The binder covers a patch of a STAS/SEC14 domain-containing protein from Adhaeribacter where exposed hydrophobic side chains sit beside charged and polar ones. It is a helical minibinder of 86 residues that meets this surface with its first and third helices.

Target sequence: MIYFDKPFATIELEQENNLLVLTWHGFANSEEFQEARTKAVQLSRLHGIKRWVSNMKEMKAIRQADQEWSVNTWLPEFLTLNIEKWAIVVSDDMFNQMAMSSMMSKMRPRLPYPVEYFQDVNAARNWAVR

Starting binder: QTLYEQLEDLIIALADALDQADDDDDDDDDEIKDGMKLVDELFEIYKKQNDEDDEDAINIKRMVDLLKLFYEKYKKKKKKKKKKKQ

Backbone model:
């Protein structure tokens, strides 16, 4: 079921699988980026979500300020969710890949659960729900 | 808007233009070339004002380097397209 549907991002919940799928569409400005990431945490808390897929395949650059916001402001809230698995579908965009590498180098030591990278959303989803 | 943010915005816009430029128009080539020149100029100013060891300086240098890589790939793609037409 779709709970958030904007030009820049879509959030779907599969409650039977305890799964949230966050799909990005192109470039999101800072307001859009922060809105979608905040909403995903809120929905996860409300519905008891433990499994995440971040589908970044079509996502473009992430601004440095939003990378910093993600590490410093968003991550503490995300950590309250006690996520069990986080699957990331790697973007085709090299600016996105650089941003994700930078953010994850700072975030990964604080994440007490598996984070895995995929080229395909179906593979990511299948892994996350197991 | 800081100089970092101006550079970042310009780099993002040029990366998008490089992804979408391709079918024909020499005007796209000139606009992209002018934009790349502006990136170089702004980045030289940025380097004069900032320590190269600063985290922001490292980040923006990586973005500039990546943009230049995209631009070289774009130029090679245009060159191959001209060669194929011959």

All structures and outcomes here are model predictions, with no experimental testing behind them. Each variant is built on the baseline, meaning the best design so far, and compared with it.

## Variant 1: Ala15Ser

The binder's Ala15, in helix 1, rests against target Phe95. With serine there, predicted affinity is essentially unchanged. Ser15 touches the same ring, and its hydroxyl finds no steady partner. Alanine stays.

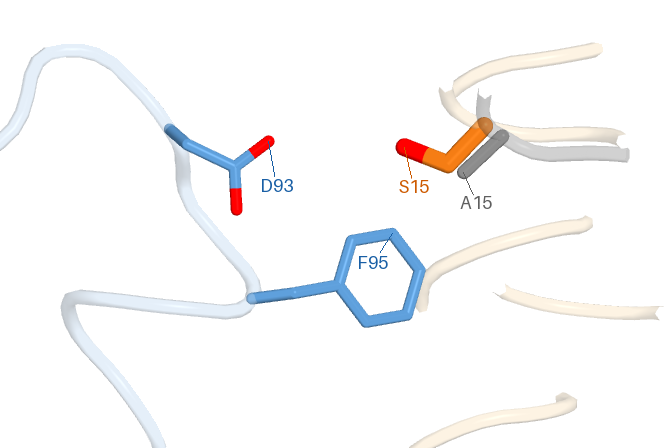
Ala15Ser near target Asp93 and Phe95, with the old side chain in gray, the new one in orange and target residues in blue. Dashes in these pictures mark polar contacts in a single prediction; a bond that most other predictions lack is treated as absent in the text.

## Variant 2: Asp19Arg

Further along helix 1, Asp19 forms a salt bridge with target Lys60 but also lies near the like charge of target Asp93. The arginine variant ranks lower and is dropped. Arg19 reverses the arrangement, pairing with Asp93 while pressing against the positive Lys60. Pairing with Lys60 seems the more useful option from this position.

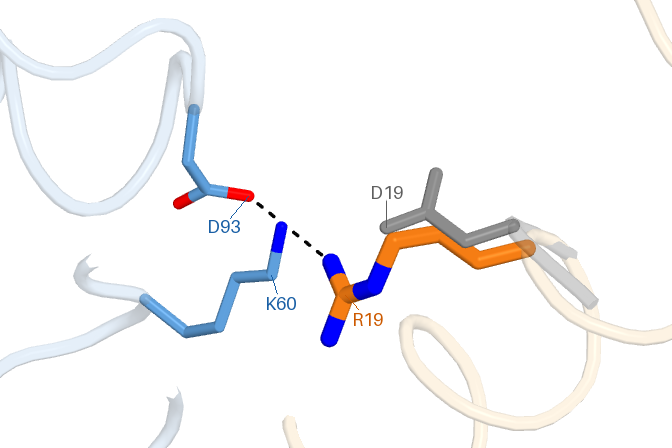
Asp19Arg with target Lys60 and Asp93.

## Variant 3: Asp9Ser

Asp9 in helix 1 makes a salt bridge with target Arg63. On replacement with serine, computed binding goes down sharply. The variant has no reliable bound position, so its contacts cannot be read. A short, neutral serine cannot form that bridge, which may be an important anchor. Asp9 is retained.

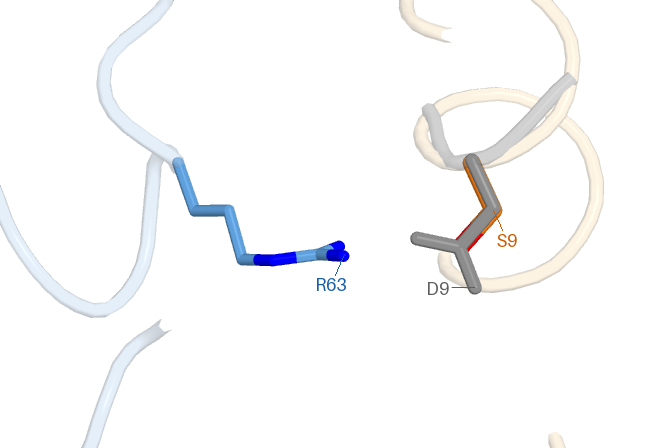
Asp9Ser and target Arg63, with the variant laid onto the earlier design's pose.

## Variant 4: Ala15Lys

This replacement puts a long, positive side chain where the binder's Ala15 touches target Phe95. Predicted affinity is higher, and Lys15 enters the baseline. It still lies against Phe95 and adds a salt bridge to target Asp93, which serine could not supply. That apparently outweighs its proximity to target Lys60 and the loss of a bridge between binder Glu8 and target Arg63.

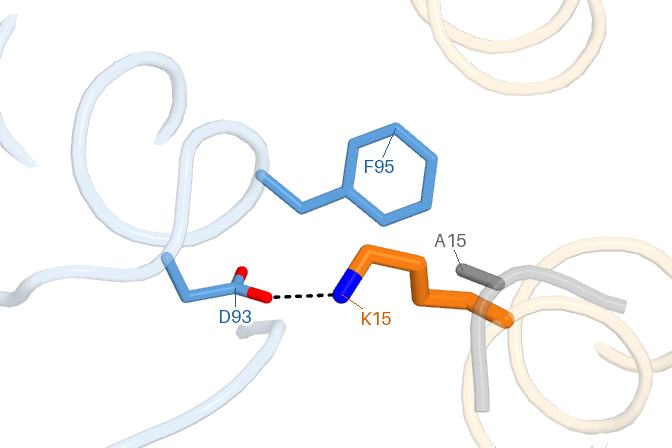
Ala15Lys with target Asp93 and Phe95.

## Variant 5: Ile11Val

Ile11 in helix 1 also leans on target Phe95. Shortening it to valine leaves the ranking about level. Val11 still reaches the ring, so the extra carbon seems dispensable. The baseline keeps isoleucine.

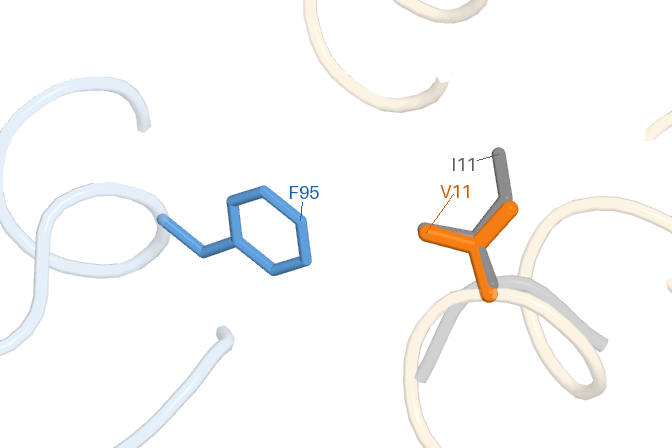
Ile11Val beside target Phe95.

## Variant 6: Asp30Lys

Asp30, in the binder's helix 2, has no lasting contact with the target. Computed binding hardly moves when its charge is reversed. Lys30 is equally out of reach and is not adopted.

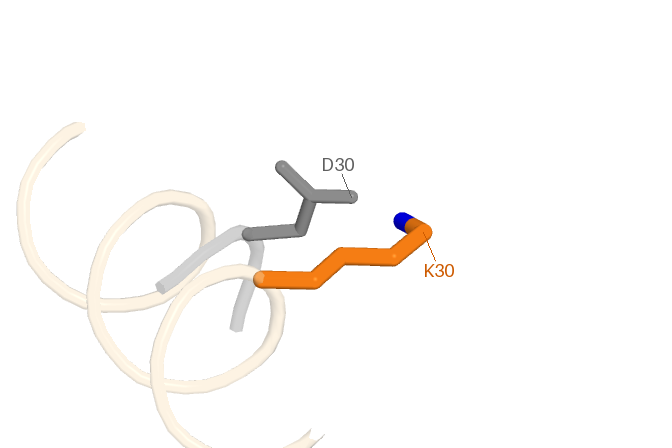
Asp30Lys, with no target residue close enough to draw.

## Variant 7: Met63Tyr/Phe70Tyr

In the binder's helix 3, Met63 contacts target Phe95, while Phe70 covers target Met94 and Phe95. With both replaced by tyrosine, the modelled interface improves, and the pair is carried forward.

Tyr63 lies against target Phe95 and Met98 and hydrogen-bonds to target Gln67. Tyr70 keeps the old ring's contacts and adds a hydrogen bond to the Met94 backbone. Binder Leu67 now meets Phe95, and binder Glu8 regains its bridge to target Arg63. Tyrosine plausibly suits this area because its ring covers nonpolar surface while its hydroxyl reaches the polar rim, though neither replacement is tested alone.

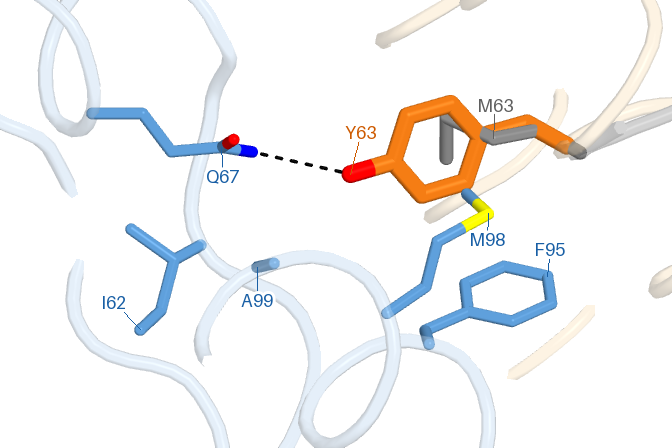
Met63Tyr among target Ile62, Gln67, Phe95, Met98 and Ala99.

## Variant 8: Asp16Leu/Ala17Lys/Lys73Arg

Asp16 and Ala17 sit in the binder's helix 1 and Lys73 in helix 3, none in steady contact with the target. Together, the replacements are predicted to stabilize the complex, and all three join the baseline.

Leu16 settles against target Phe27 and Lys60, Lys17 remains free, and Arg73 just grazes target Met94. The bridge from binder Glu8 to target Arg63 disappears again. Added hydrophobic contact from Leu16 is a plausible explanation, but its share cannot be separated from the others.

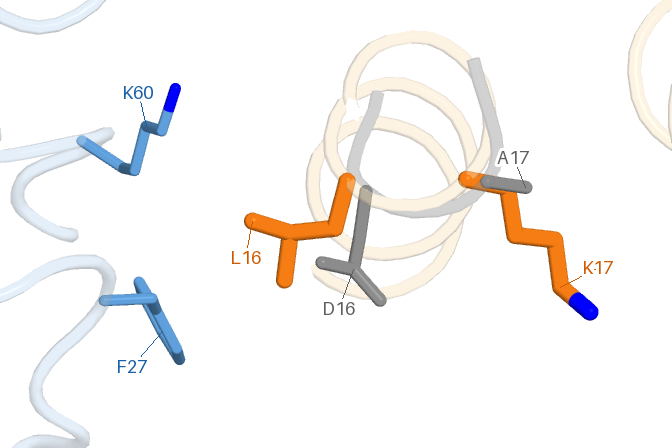
Asp16Leu and Ala17Lys, with target Phe27 and Lys60.

## Variant 9: Lys78Arg

Lys78 lies late in helix 3, clear of the target. Arginine makes no appreciable difference to predicted affinity. It preserves the charge and gains no partner, so lysine remains.

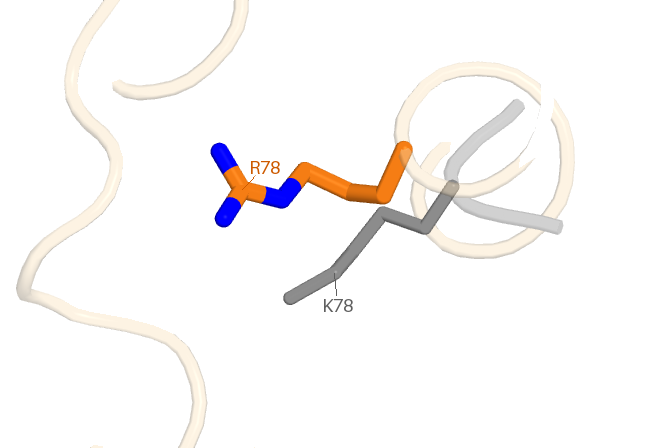
Lys78Arg, with no target residue in range.

## Variant 10: Lys85Asn

Near the binder's C-terminus, Lys85 makes no steady target contact. The asparagine variant ranks alongside the baseline and is set aside. Asn85 is also unengaged, suggesting that this charge matters little to the interface.

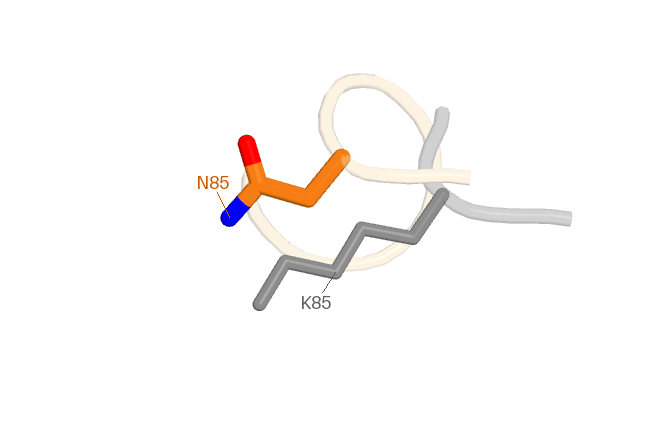
Lys85Asn, too far from the target for any of its residues to appear.

## Variant 11: Glu8Asp/Tyr63Trp

The binder's Glu8 lies along target Arg63 and hydrogen-bonds to the backbone of target Gln64. The binder's Tyr63 bonds to target Gln67 and covers Phe95 and Met98. After the double replacement, the modelled interface deteriorates badly, and both original residues stay.

Asp8 keeps the backbone bond but rests on Gln64 instead of Arg63. Trp63 retains the hydrophobic contacts and loses the Gln67 bond. Helix 1 appears to shift: Tyr4 gains a hydrogen bond to target Gln64, Ile12 moves from target Ala61 to Arg63, and Lys15 and Leu16 draw away from target Lys60. The shorter acid, the bulkier ring or both could be responsible.

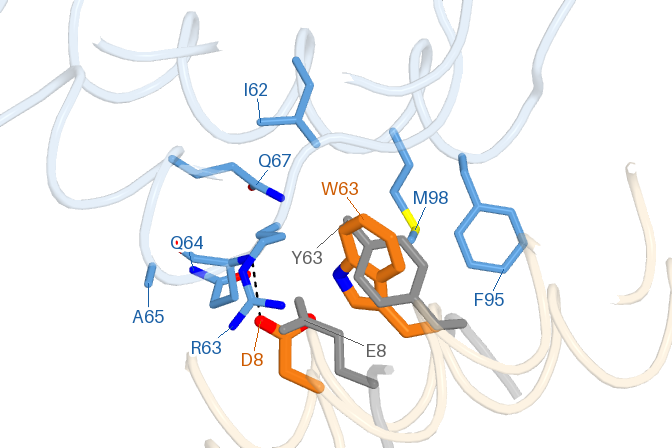
Glu8Asp/Tyr63Trp with nearby target residues, including Arg63, Gln64, Gln67, Phe95 and Met98.

## Variant 12: Leu18Ile/Gln86Asn

Neither Leu18 in helix 1 nor the binder's terminal Gln86 engages the target. Computed binding holds steady with these conservative replacements. The new side chains form no lasting contacts either, and neither is kept.

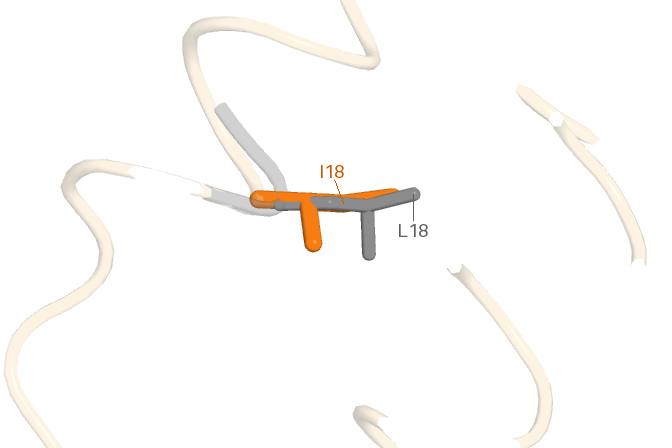
Leu18Ile, with no target residue near enough to show.

## Variant 13: Leu7Thr/Asn59Ile

Leu7 in helix 1 has no steady target partner, while Asn59 in helix 3 hydrogen-bonds to target Gln64. The variant ranks about the same, so the baseline stands. Thr7 stays off the target, Ile59 exchanges the hydrogen bond for nonpolar contact with Gln64, and binder Glu55 loses its salt bridge to target Lys106.

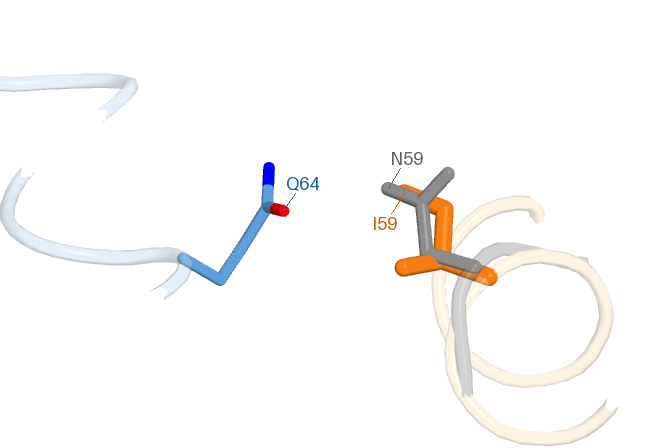
Asn59Ile next to target Gln64.

## Variant 14: Asn59Ile

Here the binder's Asn59, the hydrogen-bond partner of target Gln64, is replaced alone. Predicted affinity shows no real change. Ile59 only brushes target Gln64 and Met98, and the bridge from binder Glu55 to target Lys106 is again absent. Both polar links therefore look expendable, although Asn59 stays.

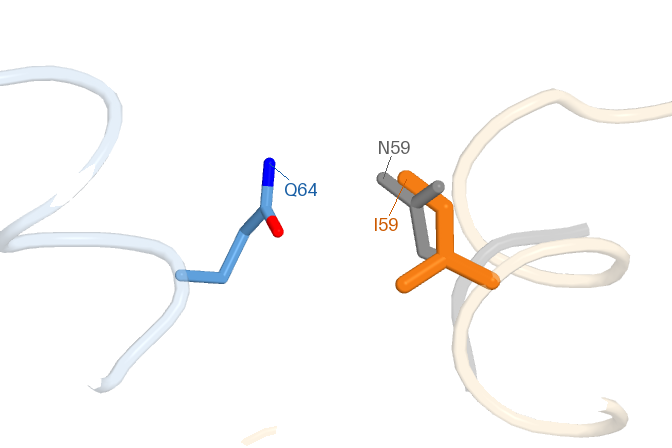
The single replacement Asn59Ile with target Gln64.

## Variant 15: Tyr4Phe/Gln6Arg/Arg62Gln

In helix 1, Tyr4 rests on target Gln64 and Gln6 has no steady target contact. In helix 3, Arg62 lies against target Met98. This combination is predicted to destabilize the complex greatly and is discarded.

Phe4 and Gln62 keep their predecessors' contacts, and Arg6 gains none. Binder Leu69 leaves target Met94, and binder Lys15 moves away from target Lys60. These small differences do not explain so large a drop, and no single replacement can be blamed.

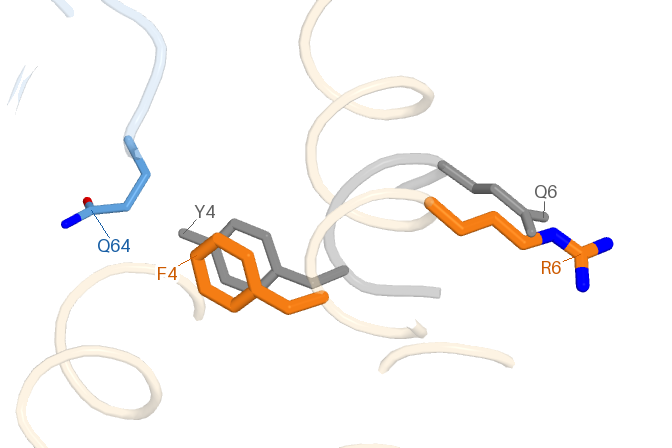
Tyr4Phe and Gln6Arg, with target Gln64.

## Variant 16: Asp30Lys

This helix 2 replacement returns on the updated baseline, where Asp30 still has no target partner. Once more, computed binding is about the same. Lys30 makes no steady contact, and aspartate stays.

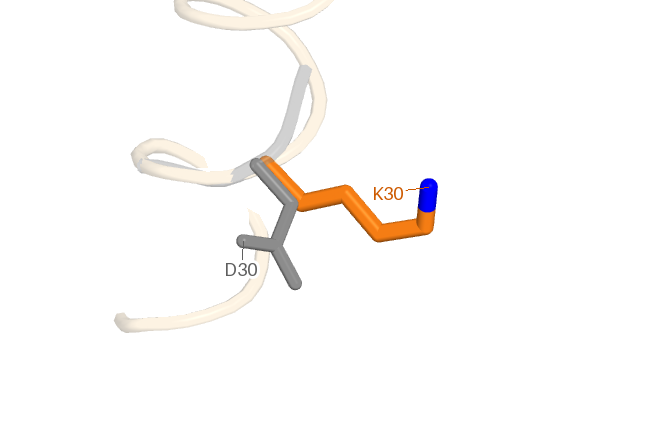
Asp30Lys on the updated baseline, with no target residue close enough to draw.

## Variant 17: Asp54Glu/Leu69Ile

The binder's Asp54 sits in a loop, free of the target, and Leu69 in helix 3 contacts target Met94. The modelled interface is no better or worse overall, and the pair is not adopted. Glu54 remains free, while Ile69 only skims Met94, suggesting that this contact is peripheral.

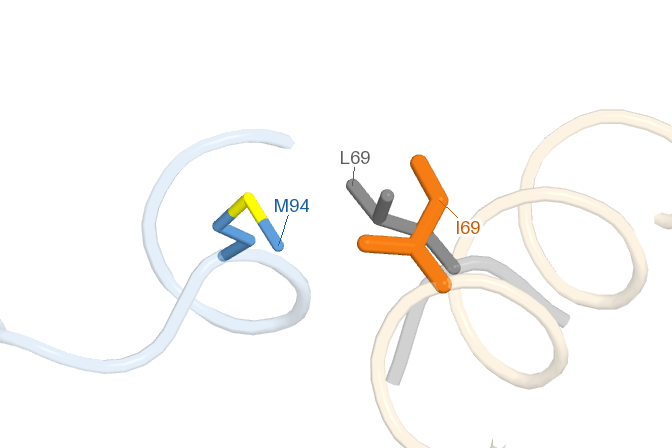
Leu69Ile beside target Met94.

## The resulting design

The best design is variant 8, carrying Ala15Lys/Asp16Leu/Ala17Lys/Met63Tyr/Phe70Tyr/Lys73Arg. It ranks far higher than the start, and its interface is predicted with confidence.

Final sequence: QTLYEQLEDLIIALKLKLDQADDDDDDDDDEIKDGMKLVDELFEIYKKQNDEDDEDAINIKRYVDLLKLYYERYKKKKKKKKKKKQ

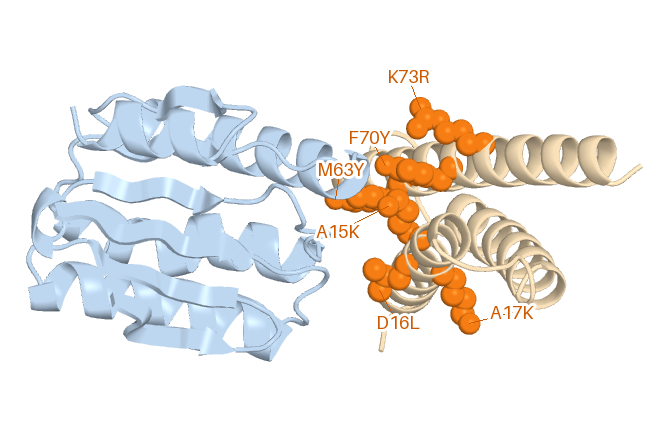
The whole final complex, with the target in pale blue, the binder in pale orange and side chains that differ from the start as orange spheres.

The predictions favor a binder that surrounds target Met94, Phe95 and Met98 with hydrophobic side chains, here from binder positions 11, 63, 66, 67 and 70. Tyrosines at 63 and 70, assessed as a pair, add hydrogen bonds at the edge of that patch. Binder Ile12 and Leu16 extend the nonpolar cover to target Phe27.

Around this core, the preferred binder charges are an acid at 9 for target Arg63, lysine at 15 for target Asp93, and an acid at 19 for target Lys60. The models argue against serine at 9, arginine at 19, and the combinations Glu8Asp/Tyr63Trp and Tyr4Phe/Gln6Arg/Arg62Gln. Binder position 59 tolerates either asparagine or isoleucine, while replacements confined to sites away from the target bring no predicted gain.